# A minibinder against a restriction endonuclease S subunit

Our target was restriction endonuclease subunit S from Clostridiaceae: MFGNIITNSYKWDTVKLKDICMLKSGGTPSRSKPEYFKGVIPWITTVALGKNLIDGNDAVEYITQDAVDNSATKLIPEGSLLFGMRVGVGKISVNSVPMCTNQDIMAITEIDTSKYNLIFLKKIIESYSEYFNNQKRGATIQGIKSETLKEIKIPIIETQLQTQFVEVVEQVDKLKFEMENSLE

We began with this 67-residue minibinder: MIFVRLDDDYKLSVDDYTKPIKDVKYLGKNKYSLTIDGKKRVGFVFEVAGMVFFDTDDNFFILKKKQ

Every structure and every effect on binding here came from computation, not measurement.

The site was largely helical. On the target, Phe165, Val168, Val169 and Val172 formed a hydrophobic stretch, with Asp173 and Lys176 at one end and Trp12, Pro155 and Ile157 toward the other. A more polar region ran from Ser127 to Asn134 and included Glu130. The binder met these surfaces mostly with its strands. Throughout, three-digit positions belong to the target, and lower ones to the binder unless stated otherwise. Each mutant was built on, and compared with, the best design so far, which we'll call the reference.

## Around the target's Tyr128 and Glu130

The first mutant, V14F + D15P + F61K, came out far behind in the prediction. In the reference, Val14 lay against Tyr128 and Tyr131, Asp15 formed a salt bridge with Lys153, and Phe61 rested on Glu130. The mutant could not be placed reliably on the target. Added bulk, a lost charge pair or a lost aromatic ring might each have contributed.

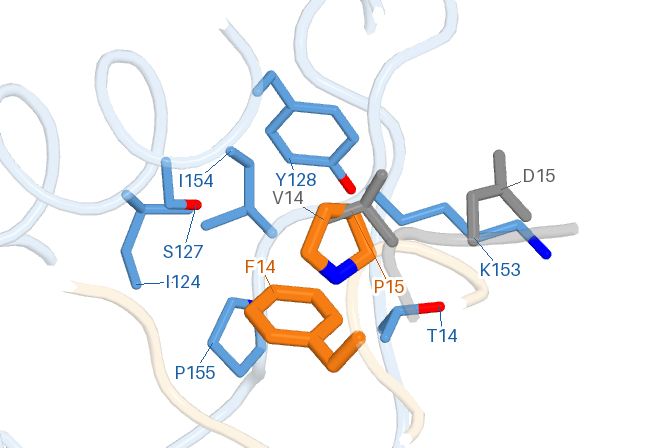
V14F and D15P near the target's Tyr128 and Lys153, with old side chains in gray, new ones in orange and target residues in blue. These views use one predicted model apiece and draw its polar contacts as dashes; a bond that most other predictions lack is treated as absent in the text.

With F54L + N59K, predicted affinity stayed about level. Position 54 made no lasting target contact with either side chain. Asn59 had only grazed Ser129 and Glu130, whereas Lys59 formed a salt bridge with Glu130. Such a bridge may barely repay the cost of displacing water, and neither substitution was kept.

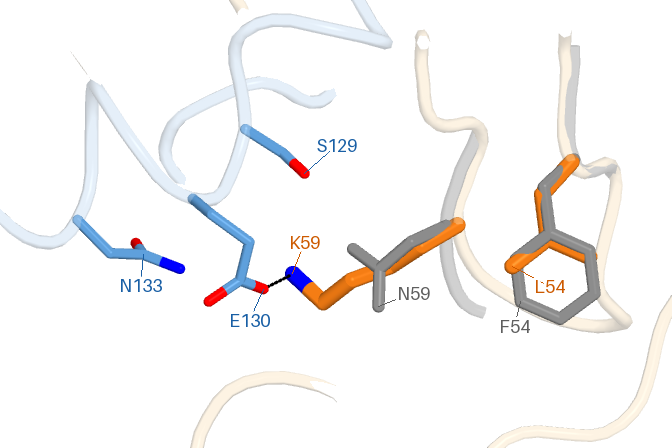
N59K and F54L, shown with the target's Ser129, Glu130 and Asn133.

## The hydrophobic stretch and its borders

F60R, on its own, underperformed badly in silico. Phe60 had nestled against Lys123, Phe165 and Val169, and with arginine there was no dependable binding mode. A positive charge was probably a poor fit between two hydrophobic side chains and a lysine.

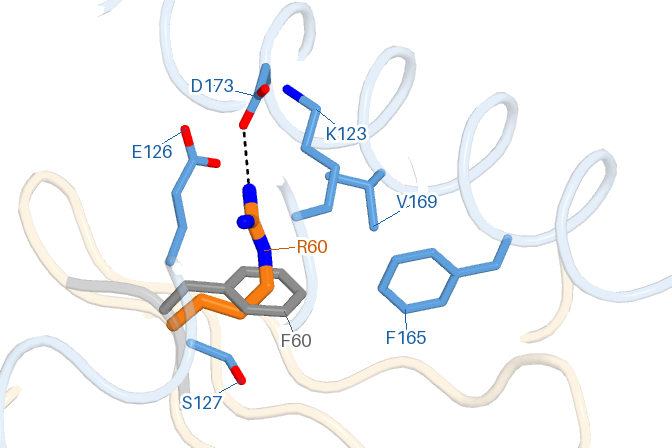
F60R among the target's Lys123, Phe165 and Val169.

Predicted affinity decreased with M1R + M51K + I62T. Met51 had covered the target's Trp12, Pro155 and Ile157, but lysine kept only the tryptophan. Ile62 had touched that tryptophan and Ser127, while threonine merely brushed the serine. Position 1 stayed marginal, and the bridge from Asp15 to Lys153 disappeared. Putting a charge on a greasy patch at position 51 was a plausible cause, though it was not isolated.

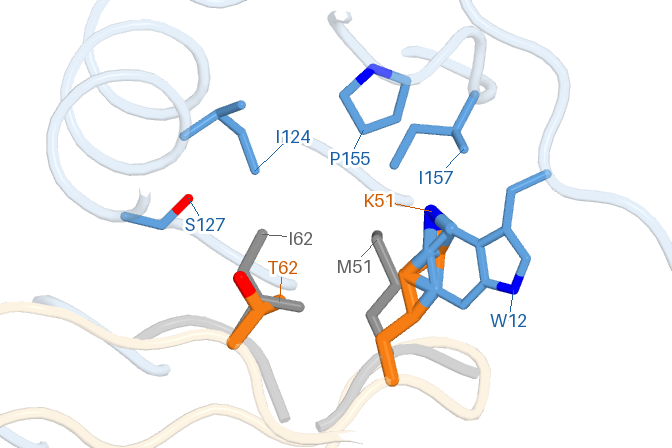
M51K and I62T beside the target's Trp12, Ser127, Pro155 and Ile157.

D55L + N59Y fell far behind the reference in the prediction. Asp55 had leaned on Val172 and paired with Lys176, despite the like charge of nearby Asp173, while Asn59 had hardly engaged the target. No convincing complex emerged. Leucine could not pair with Lys176, which may have mattered, but the bulky tyrosine could also have interfered.

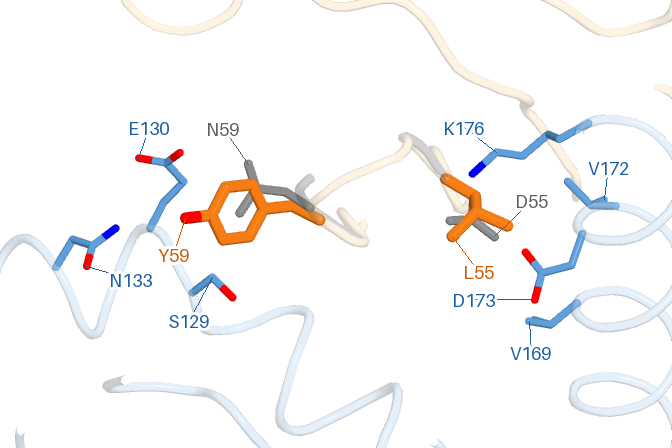
D55L and N59Y with the target's Ser129, Glu130, Val172, Asp173 and Lys176.

D37N + F53W outperformed the reference in silico. Asp37 had held a negative charge close to Glu130, and asparagine replaced that likely repulsion with a hydrogen bond. Trp53 kept the contact Phe53 had made with Phe165 and also reached Ile124. Elsewhere, Ala49 gained a backbone hydrogen bond to the target's Trp12, while Met51 let go of Pro155 and Ile157. Either substitution could have supplied the gain, and both went into the new reference.

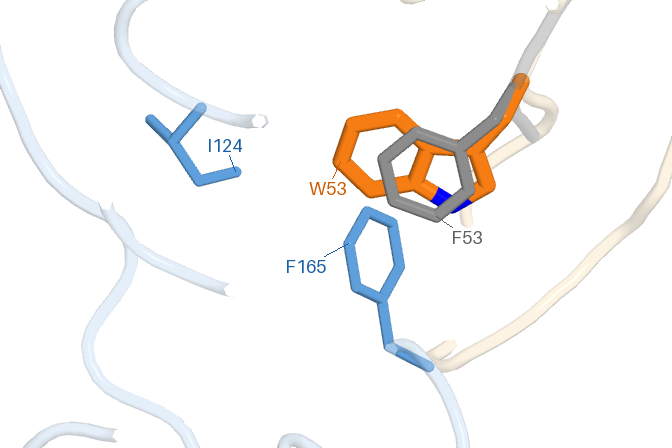
F53W next to the target's Ile124 and Phe165.

For V48I + K64E, predicted affinity decreased sharply. Val48 had sat against Gln164, Phe165 and Val168, and isoleucine retained only the latter two. Lys64 had skimmed the target's Asn8, and glutamate found no steady partner. These small changes did not explain so large a loss.

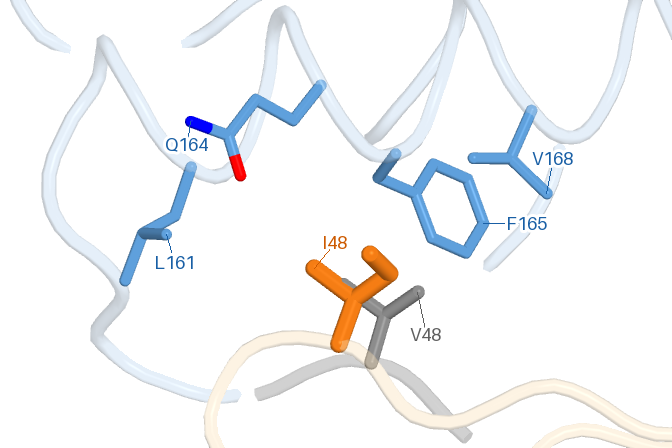
V48I with the target's Leu161, Gln164, Phe165 and Val168.

M1L + K31R + W53F came out ahead in the prediction and became the reference. Met1 had contacted Val168 and Val172, whereas Leu1 settled farther along the helix, on Gln171, Val172 and Leu175. Arg31 lay against Met179, as lysine had. Restoring Phe53 gave up Ile124; meanwhile Met51 regained Pro155 and Ile157, and Ala49 lost the target's Trp12. Leucine's fit on the helix was an appealing explanation, but the three substitutions were not separated.

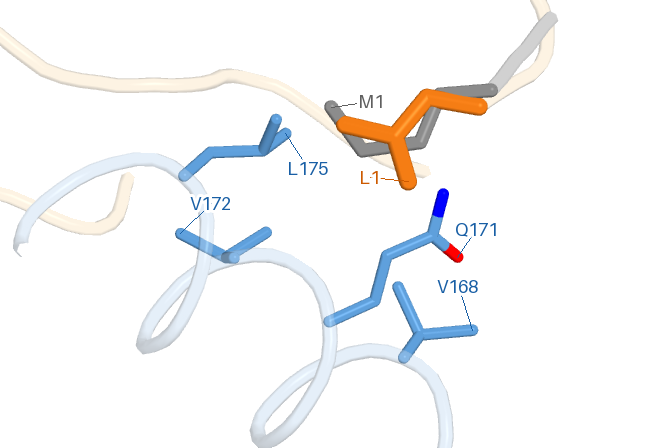
M1L along the target's Val168, Gln171, Val172 and Leu175.

Next came M51Q + D55S + F60L, which underperformed by a wide margin in silico. It put a polar group where Met51 had met the target's Trp12, Pro155 and Ile157, removed the charge that paired with Lys176, and took away the ring facing Phe165 and Val169. With no trustworthy bound structure, the blame could not be apportioned.

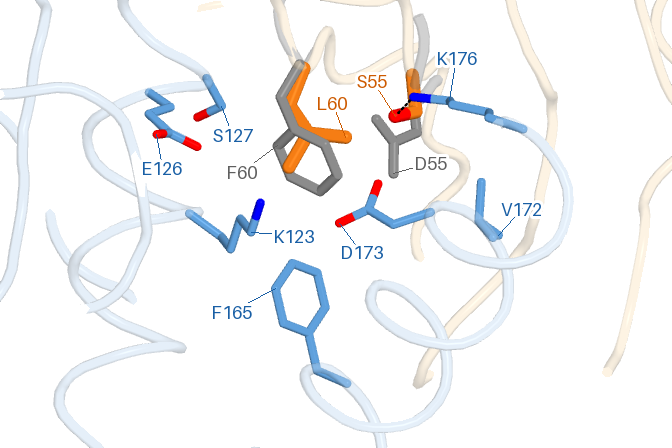
F60L and D55S near the target's Lys123, Phe165, Val172 and Lys176.

A large decrease in predicted affinity followed F46L + D57A + K64Q. Phe46 had spanned Phe165, Val168 and Val172, but leucine reached only the valines, and Leu1 slipped off Val172 and Leu175. Ala57 removed a like charge near Glu180, while Gln64 lost lysine's hydrogen bond to the backbone of the target's Tyr10. Losing the aromatic contact with Phe165 may have outweighed any electrostatic relief.

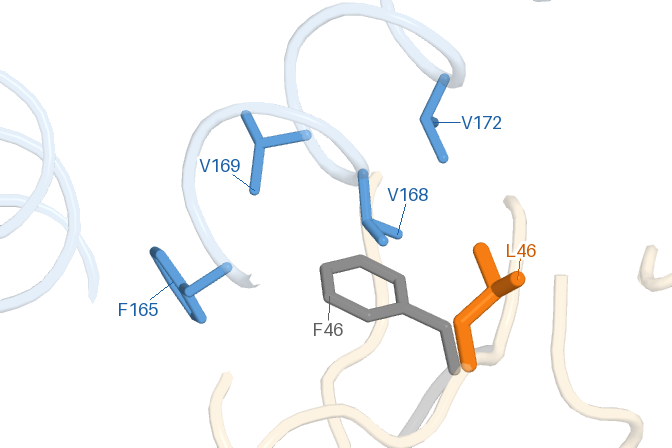
F46L facing the target's Phe165, Val168, Val169 and Val172.

## The rim near the target's Trp12 and Ser127

S33E + R41Y + K64E roughly tied with the reference in silico and was not carried forward. Position 33 stayed out of steady contact, and Tyr41 gave up arginine's salt bridge with Glu130. Glu64 traded the hydrogen bond to the target's Tyr10 for a bridge to the target's Lys11, so gains and losses may have cancelled. That K64E was tolerated here cast suspicion on V48I in the earlier pair, although the backgrounds differed.

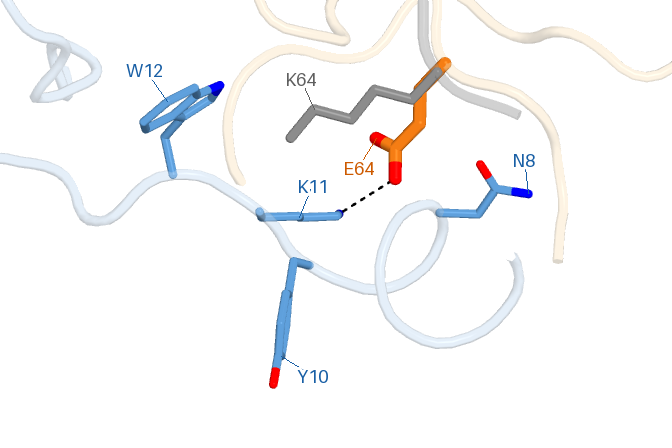
K64E beside the target's Asn8, Tyr10, Lys11 and Trp12.

The single substitution I62R increased predicted affinity and was kept. Ile62 had rested on Ser127, whereas arginine only skimmed Ser127 and Pro155, so its own contacts did not explain the gain. The benefit may have been indirect: Ala49 recovered its packing and backbone hydrogen bond with the target's Trp12, and Phe53 reached Ile124. Against that, Met51 lost Ile157, and Asn59 lost a hydrogen bond to Ser129.

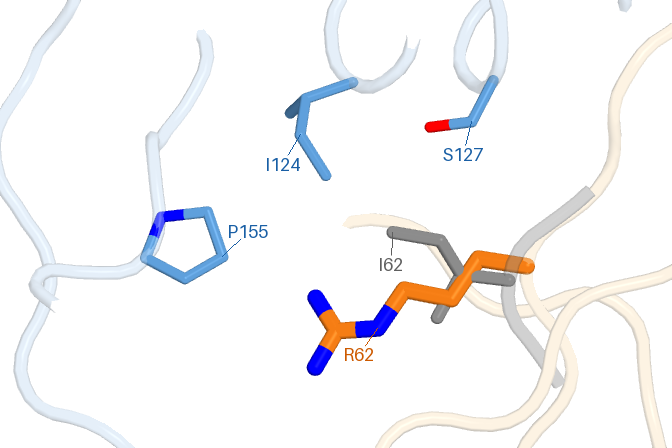
I62R near the target's Ile124, Ser127 and Pro155.

## Across the helical face

F46V + V48A + F60L came out far behind in the prediction. All three side chains shrank. Val46 held only Val172, where phenylalanine had also covered Phe165, Val168 and Val169. Ala48 lost Gln164, and Leu60 left Phe165 and Val169, lying instead against Lys123, Glu126 and Ser127. The binder shifted, and Arg41 parted from Glu130. Being hydrophobic was apparently not enough without the size to fill this surface.

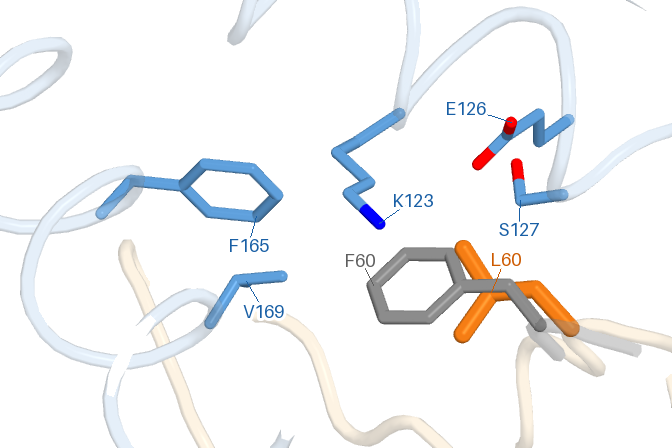
F60L with the target's Lys123, Glu126, Ser127, Phe165 and Val169.

In silico, F46Y + G50A + F61G underperformed heavily. Phe46 had occupied the hydrophobic stretch, Gly50 had grazed the target's Tyr10, and Phe61 had lain on Glu130. The mutant's placement was too uncertain to read new contacts. A buried hydroxyl, a less flexible loop or a strand weakened by glycine could each have been responsible.

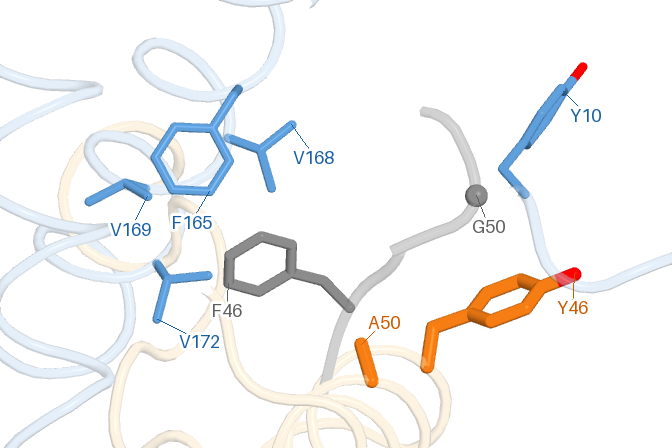
F46Y and G50A, laid onto the earlier design's pose, with the target's Tyr10, Phe165, Val168, Val169 and Val172.

With Y17M + N37T + D55Y, predicted affinity decreased greatly. Tyr17 had spread over Glu130, Tyr131 and Asn134, while methionine kept only Tyr131. Thr37 lost the hydrogen bond to Glu130. Tyr55 gained one to Asp173 but surrendered the salt bridge with Lys176. The binder moved, and Asp15 lost its hydrogen bonds to Tyr128 and the Lys153 backbone, suggesting that the disturbance had spread beyond the substituted positions.

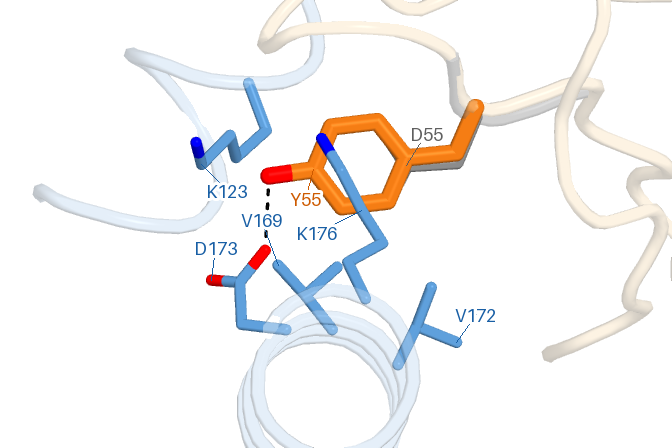
D55Y near the target's Val169, Val172, Asp173 and Lys176.

## The interface as a whole

The best design was the one that emerged from the I62R mutant. It carried M1L + K31R + D37N + I62R and came out far ahead of the starting design in the prediction.

Its sequence was: LIFVRLDDDYKLSVDDYTKPIKDVKYLGKNRYSLTINGKKRVGFVFEVAGMVFFDTDDNFFRLKKKQ

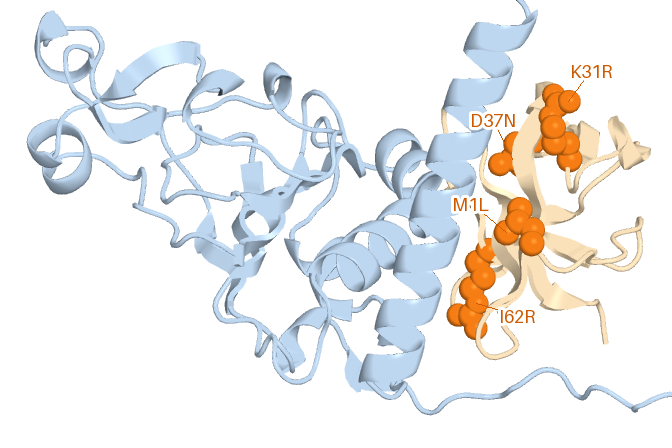
The whole final complex, with the target in pale blue, the binder in pale orange and the side chains that differ from the start as orange spheres.

So what did this target want? The predictions favored phenylalanines at binder positions 46 and 60, covering the stretch around Phe165. Phe44, Val48, Phe53 and Leu1 extended that hydrophobic cover, while Ala49 and Met51 met the target's Trp12. The evidence was cleanest for Phe60, the only one of these changed alone.

Around that core, the favored designs matched polar partners: Asp55 with Lys176, Asp15 with Tyr128 and Lys153, and neutral Asn37 and positive Arg41 with Glu130. They also kept the rings of Tyr17 and Phe61 against that glutamate, and arginine was preferred to isoleucine at position 62.

The predictions argued against a positive charge at position 60 and, less directly, against smaller or more polar core side chains and the loss of Asp55. An extra salt bridge at the rim was no guarantee of higher predicted affinity.